The binder covers a patch of the CRISPR-associated endonuclease Cas1 where hydrophobic side chains on helices lie between a partly acidic loop and the C-terminal tail.

Target sequence: MVADLPNQALNHAASAVEAAAAIAVCARATIPQLGFIHEDPGQSFAHDVADLYRDSITIPCAFRAAKHVTERPADNVERMTRRLTGTALAKEKVIPEMIERIKAIIEGRD

The binder is a nanobody, and it starts as: QVQLVESGGGLVQAGGSLRLSCAASGSISSAPLAGWYRQAPGKQRELVAAILSDGSTFYADSVKGRFTLSRDNAKNTVYLQMNSLKPEDTAVYYCNVYLSRHYWGQGTQVTVSS

Predicted starting complex, target first:
């Protein structure tokens, strides 16, 4: 439905950014100066990391995708959102930045 | 804004134990990170132990196996059980919670005599 299109795009963009965050969280295991013992991780921390990018990546990409599909209804909102979000993630080098932010958070640095 | 109050520090003989407590003024159950850091004179502040929102725990290599971090969400409190204490554990211990930024307690002194 056209009225629900922005919400669909938000869900797809959030999922893409969360997938990026999951990769970054896995990469944190290579931080060499920290001892590491953990329970089996849930998705809560990856979700927290992804939320740092809600205003800069998730929302803008979702609205851009929703606008595109509104103007071109034959296009798939999920595919368009993934493409726009993936492009923004690569352009802004988000996964490397997430890894550094996770390291800074753990080390107590802002 | 979150305020953090540490307690439980003091003087203890090597091989002894202490339990540090950190009471938060608000909910910390959703905090991406909560934990303890320490700073000895002339050294930079270092991570001691942290727990992430997913329940994962981190320990510095120097305290692994001796210190245990735990969290009581109902009391908004984080605990650090310190066993088999060594003189090199002497430092000011700071509680920390990350909620968009790091919030720090004022610190509690732990002194381990030989």
């Amino acid at each position: 439905m056209v009225a629900d299109l922005p919400n669909q795009a938000l869900n797809h963009a959030a999922s893409a950014v969360e997938a990026a965050a999951a990769i970054a969280v896995c990469a944190r295991a290579t931080i060499p100066q920290l001892g590491f013992i953990h329970e089996d991780p849930g998705q809560s921390f990856a979700h927290d990391v992804a939320d740092l990018y809600r205003d800069s990546i998730t929302i803008p990409c979702a609205f851009r995708a929703a606008k595109h599909v509104t103007e071109r209804p034959a296009d798939n909102v999920e595919r368009m959102t993934r493409r726009l979000t993936g492009t923004a993630l690569a352009k802004e080098k988000v996964i490397p930045e997430m890894i550094e932010r996770i390291k800074a958070i753990i080390e107590g640095r802002d | 804004q979150v305020q953090l109050v540490e307690s439980g520090g003091g003087l203890v003989q090597a091989g002894g134990s202490l339990r540090l407590s950190c009471a938060a003024s608000g909910s910390i159950s959703s905090a991406p990170l909560a934990g303890w850091y320490r700073q000895a004179p002339g050294k930079q502040r270092e991570l001691v132990a942290a727990i992430l929102s997913d329940g994962s725990t981190f320990y510095a290599d120097s305290v692994k196996g001796r210190f245990t971090l735990s969290r009581d969400n109902a009391k908004n409190t984080v605990y650090l059980q310190m066993n088999s204490l060594k003189p090199e554990d002497t430092a000011v211990y700071y509680c920390n919670v990350y909620l968009s930024r790091h919030y720090w307690g004022q610190g509690t002194q732990v002194t381990v005599s030989s």

Residues are numbered sequentially along each chain, not by an antibody scheme. Every structure here is computed, and each mutation's effect is inferred from a prediction rather than measured. Each mutant is built on the baseline, the best design so far.

The first mutant carries D54N in CDR2, where the aspartate rests against target P41, G42 and F45. The modelled interface improves, and this becomes the baseline. The binder shifts, and N54 forms hydrogen bonds with target D40 and S44, while binder Y37 and R45 gain bonds to the target backbone. Removing a negative charge near target E39 and D40 probably relieves repulsion.

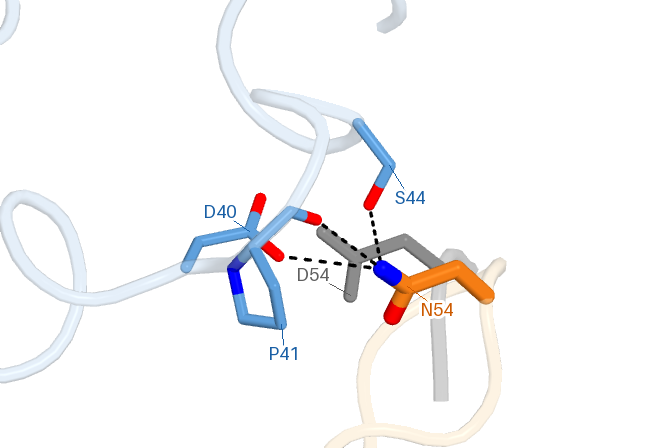
D54N beside target D40, P41 and S44, with the old binder laid onto the new pose, the old side chain gray, the new one orange and target residues blue. Dashes in these pictures mark polar contacts in a single prediction; only those that persist from model to model count as bonds in the text.

Next, S56L in CDR2 is paired with Y98H in CDR3. The serine only grazes target D40 and P41, while the tyrosine lies against target I105. The predicted loss is large, and the binder can no longer be placed with confidence. Either added bulk at 56 or a smaller, more polar ring at 98 could be responsible.

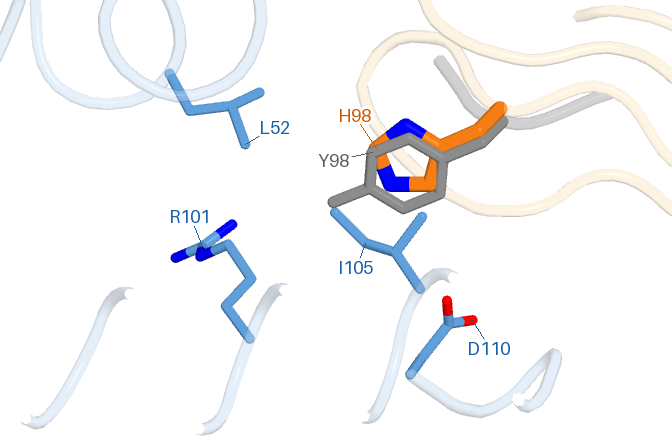
Y98H, laid onto the baseline pose, with target L52, R101, I105 and D110.

P32V and S53L change a CDR1 proline that touches target F45 and D48 and a CDR2 serine that hydrogen bonds to the same aspartate. The modelled interface deteriorates sharply, leaving no reliable pose. Leucine may fit poorly beside the carboxylate, but the two effects cannot be separated.

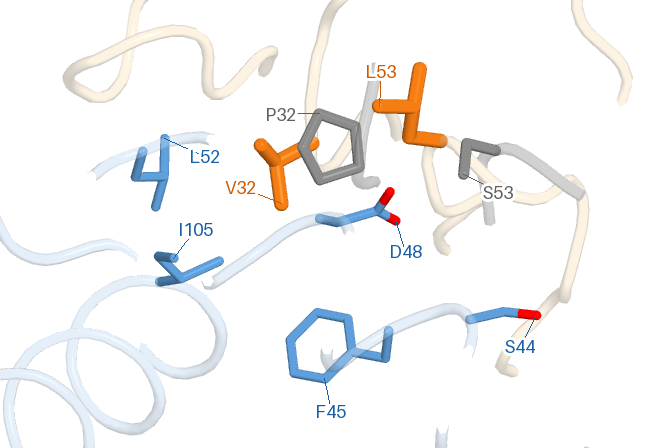
P32V and S53L with target S44, F45, D48, L52 and I105.

Another mutant combines L52F and Y98D. Binder L52, in CDR2, nestles among target F36, D40 and F45, and Y98 meets target I105. The pair is computed to be strongly unfavorable, and its placement is uncertain. Phenylalanine might crowd its site, or aspartate might put a charge against a hydrophobic surface.

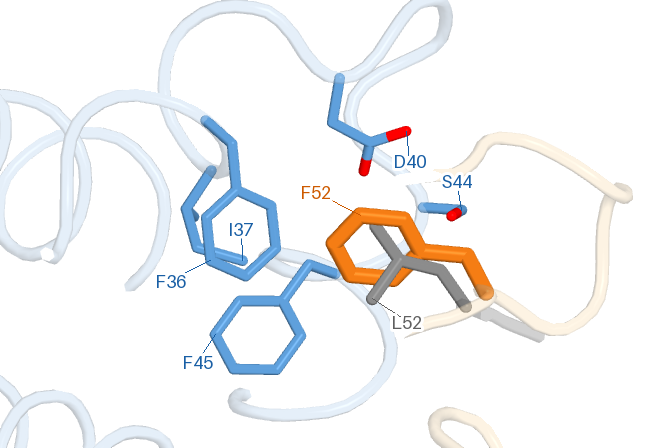
L52F, laid onto the baseline pose, among target F36, I37, D40 and F45.

L33I and F58Y are both conservative. L33 in CDR1 contacts target I105, and F58 in CDR2 contacts target F36. The result is a predicted loss. Both contacts survive and Y58 also reaches target Q33, but a salt bridge between binder R101 and target D110 disappears. Since hydrogen bonds form elsewhere, the contacts give no clear explanation.

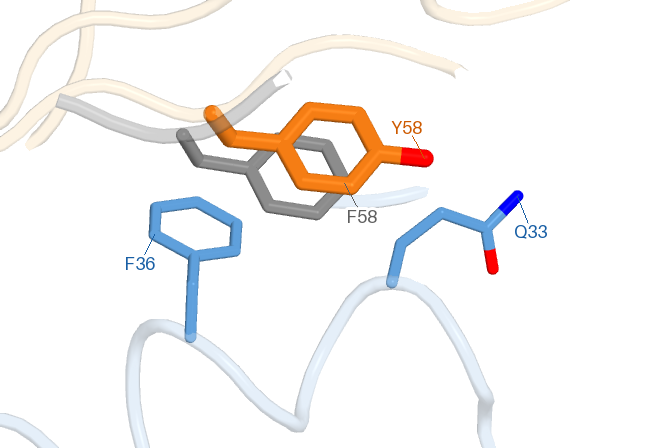
F58Y beside target Q33 and F36.

H102N alters a CDR3 histidine that lies against target I105, G108, R109 and D110. It hydrogen bonds to the backbone of I105 and, through its own backbone, to D110. The mutation is predicted to be very harmful, and no dependable pose remains. Asparagine can also form hydrogen bonds, so the ring's size and shape probably matter for holding the tail.

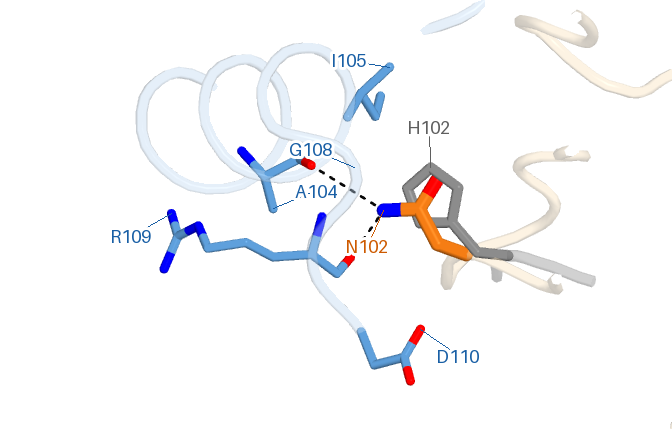
H102N with target A104, I105, G108, R109 and D110.

Y98H and H102N then appear together, changing two CDR3 side chains that share target I105. Again the predicted loss is large and the binder has no settled position. H102N does this alone, so the mutant shows only that a histidine at 98 does not make up for it.

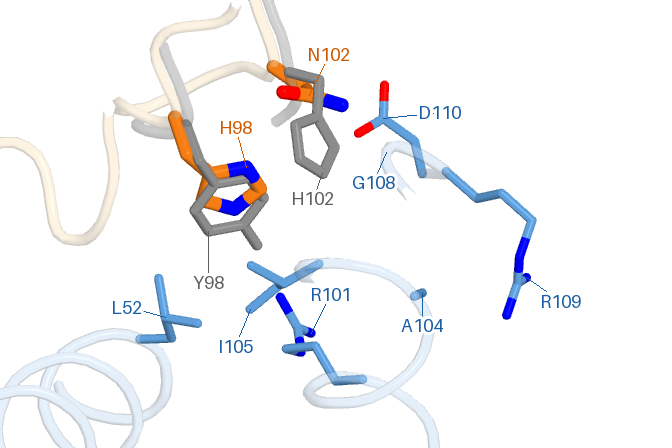
Y98H and H102N, laid onto the baseline pose, with target L52, R101, I105 and G108 to D110.

P32L replaces the proline against target F45 and D48. It is computed to be favorable and joins D54N in the baseline. Leucine keeps both contacts and extends to target L52, probably filling more of the hydrophobic helix face. Elsewhere, binder N54 trades its bonds to target D40 and S44 for one to the backbone of target H38.

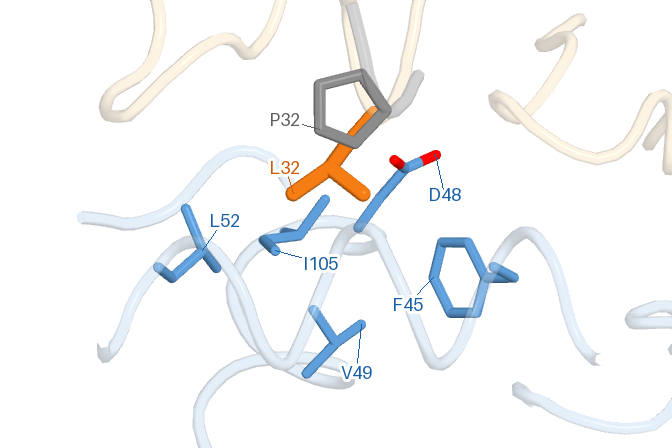
P32L with target F45, D48, V49, L52 and I105.

F58K puts a flexible, charged side chain in place of the ring beside target F36. The modelled interface deteriorates. Lysine still touches target F36 and adds G35, but binder Y37 loses its bonds to the backbone of target I105 and G108. Those losses, or poorer packing without the ring, may account for the result.

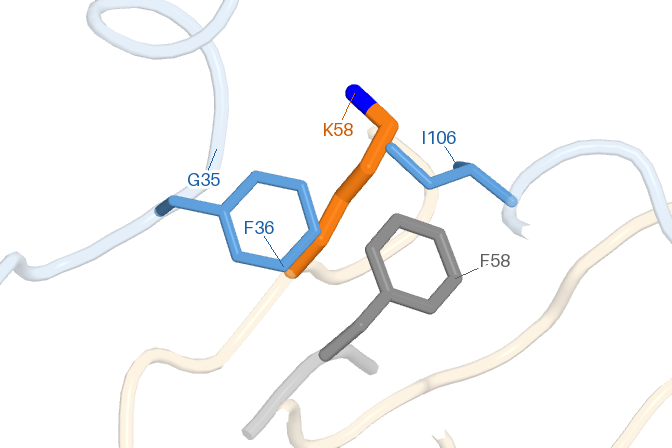
F58K near target G35, F36 and I106.

S56I and S100R enlarge two serines. S56 now touches target F36 and I37 and bonds to the backbone of H38, while S100 in CDR3 only brushes target L52 and R101. Together they are predicted to be harmful. R100 reaches target L52 and the backbone of D51, and I56 meets target I37 and P41 but has no hydroxyl for the bond to H38. That may be the cost, although binder Y37 also loses hydrogen bonds and neither mutation is tested alone.

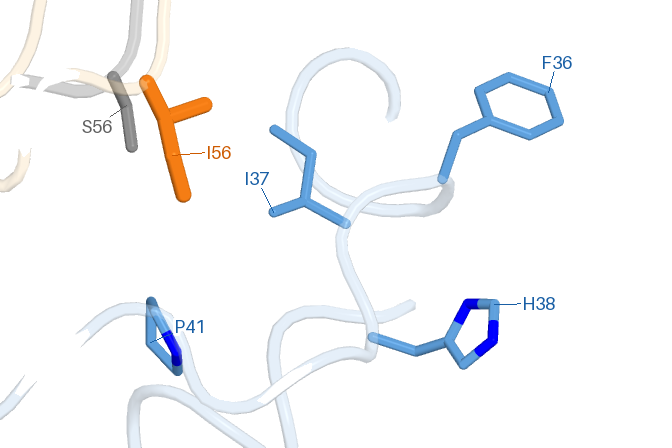
S56I with target F36, I37, H38 and P41.

S53H and H102L replace the serine bonded to target D48 and the histidine now bonded to the backbone of target A104, I105 and R109. A large predicted loss follows, with no trustworthy pose. Leucine's side chain cannot form hydrogen bonds, which fits the sensitivity already seen at 102, but S53H may contribute too.

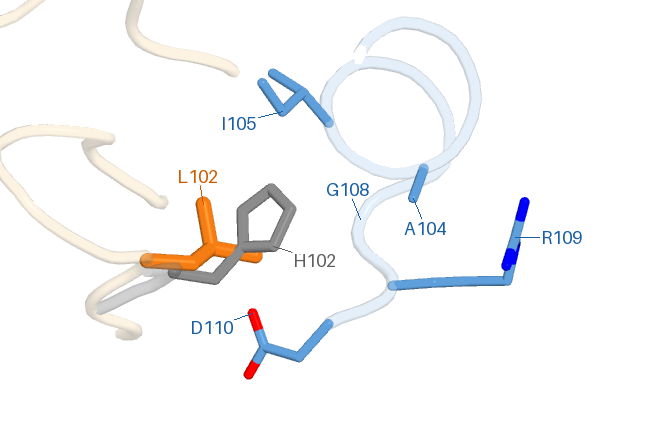
H102L, laid onto the baseline pose, with target A104, I105 and G108 to D110.

T57M lengthens a CDR2 residue that scarcely reaches target F36. The modelled interface is essentially unchanged, and the baseline keeps threonine. Methionine makes just as little contact, which suggests that this side chain contributes little.

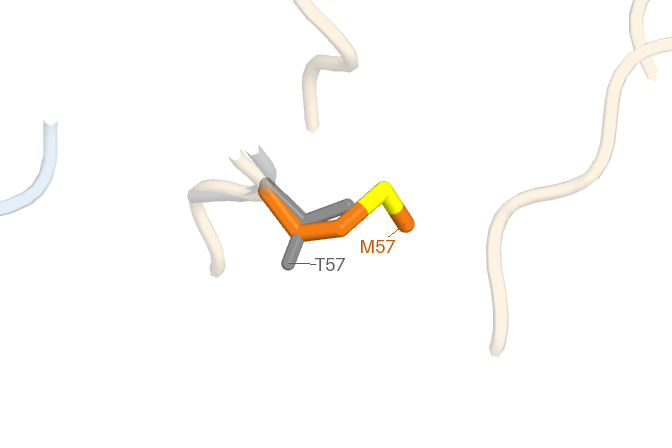
T57M, with no target residue close enough to be drawn.

S53G removes the hydroxyl that bonds to target D48. It is predicted to be harmless, though with no gain it is not carried forward. Glycine only skims target Q43 and D48, so the serine's hydrogen bond appears dispensable. If leucine and histidine did harm here earlier, their bulk is the likelier cause.

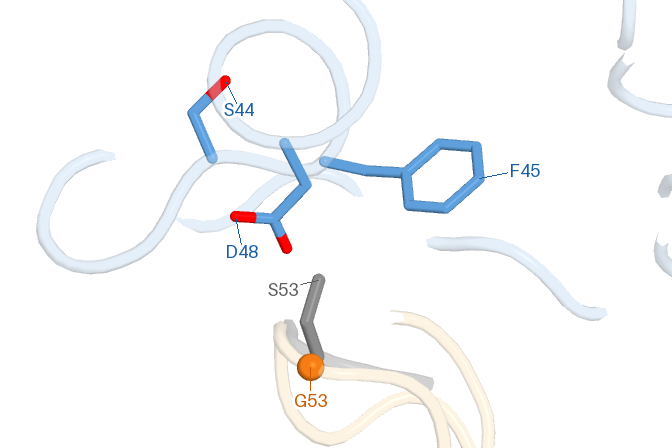
S53G near target S44, F45 and D48.

L99V shortens a CDR3 residue in marginal contact with target L52. The change is computed to be neutral, and the baseline stands. Valine remains at the fringe of the interface, where there is presumably little packing to lose.

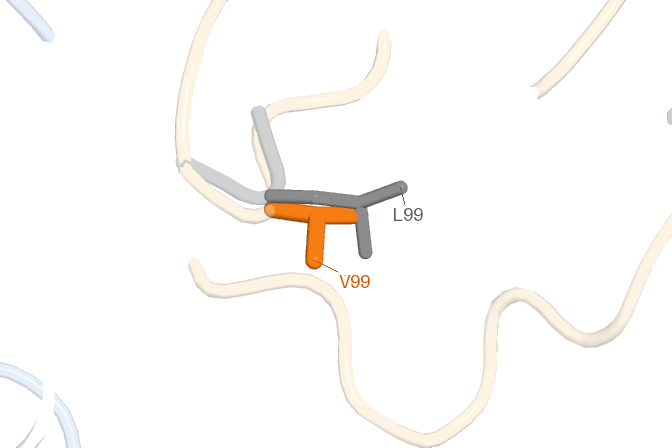
L99V, with no target residue within drawing distance.

L32F places a ring where leucine meets target F45, D48 and L52. This is computed to be unfavorable. Phenylalanine reaches target V49 and I105 but gives up target L52, and neighboring binder L33 loses its contact with I105. The site seems to suit leucine's size and flexibility better than either a compact proline or a broad aromatic ring.

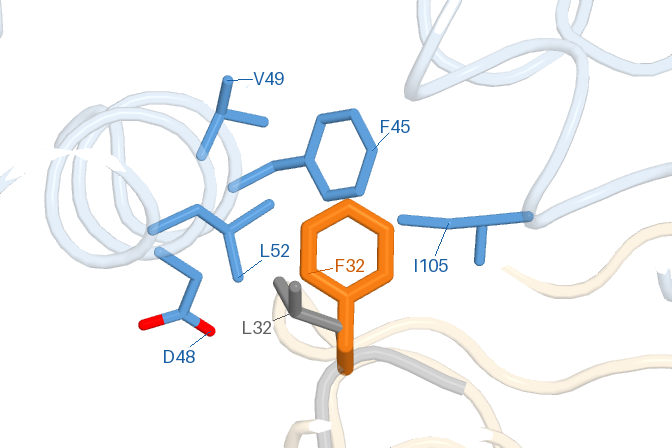
L32F with target F45, D48, V49, L52 and I105.

L33K is then combined with F58K. The leucine lies against target I105 and I106, and the phenylalanine against target F36. The mutant brings a predicted gain, and both lysines enter the baseline. K33 keeps contact with target I105 and bonds to its backbone, which binder Y37 and H102 cease to do, while K58 stays on target F36. Because F58K alone is unfavorable on the same baseline, the gain points to L33K, at least alongside K58. Lysine probably suits this helix end because its carbon chain can pack while its amine reaches an exposed carbonyl.

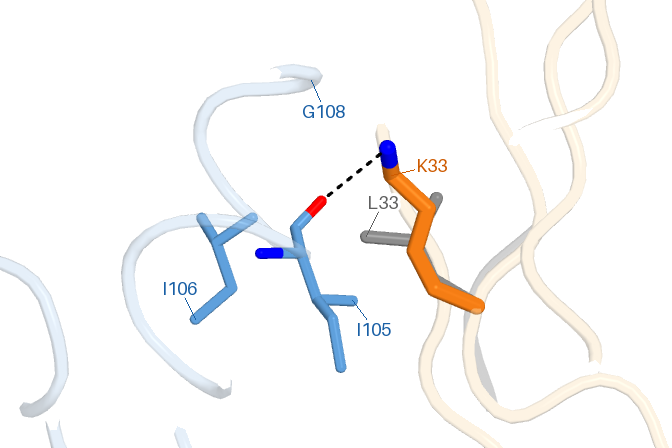
L33K beside target I105, I106 and G108.

N54D restores the original aspartate where asparagine now touches target F45 and bonds to target E39 and the backbone of H38. The modelled interface deteriorates markedly. D54 sits against target G42 and F45 without those bonds, and binder S56 also loses its hold on target I37 and H38. As in the first mutant, the acidic loop appears to disfavor a negative charge here.

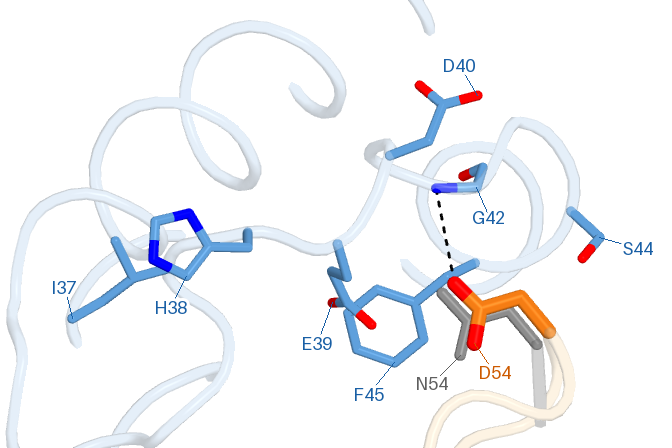
N54D with target I37 to D40, G42, S44 and F45.

The best design carries P32L, L33K, D54N and F58K. Its interface is modelled with confidence and represents a large predicted gain over the start.

Final sequence: QVQLVESGGGLVQAGGSLRLSCAASGSISSALKAGWYRQAPGKQRELVAAILSNGSTKYADSVKGRFTLSRDNAKNTVYLQMNSLKPEDTAVYYCNVYLSRHYWGQGTQVTVSS

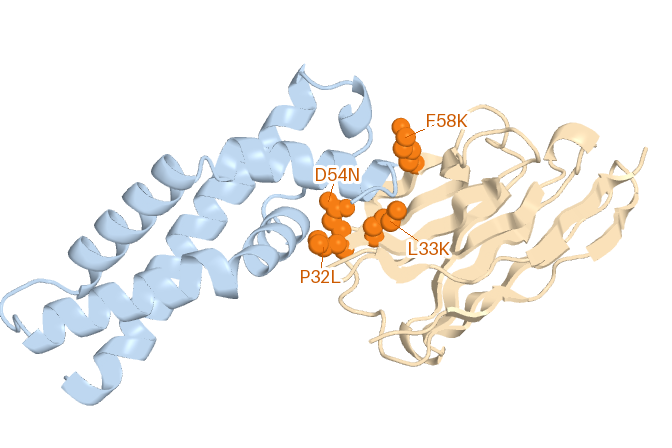
The final complex, with the target pale blue, the binder pale orange and side chains that differ from the start as orange spheres.

Against this target, the predictions favor hydrophobic packing on the helices, flanked by hydrogen bonds to the loop and tail. Leucine at binder position 32 covers target F45, V49 and L52. Binder L52 packs against target F36, I37 and F45, and binder Y98 against target L52 and I105, though neither is mutated alone. At the acidic loop, the preference is for a neutral asparagine at 54, and possibly a small hydroxyl side chain at 56. Toward the tail it is for histidine at 102 and lysine at 33 (tested only with lysine at 58), which join framework Y37 in bonding to the target backbone.

Binder positions 53, 57 and 99 tolerate glycine, methionine and valine respectively, without benefit. The predictions argue against aspartate at 54, phenylalanine at 32, lysine at 58 without lysine at 33, and giving up the histidine at 102.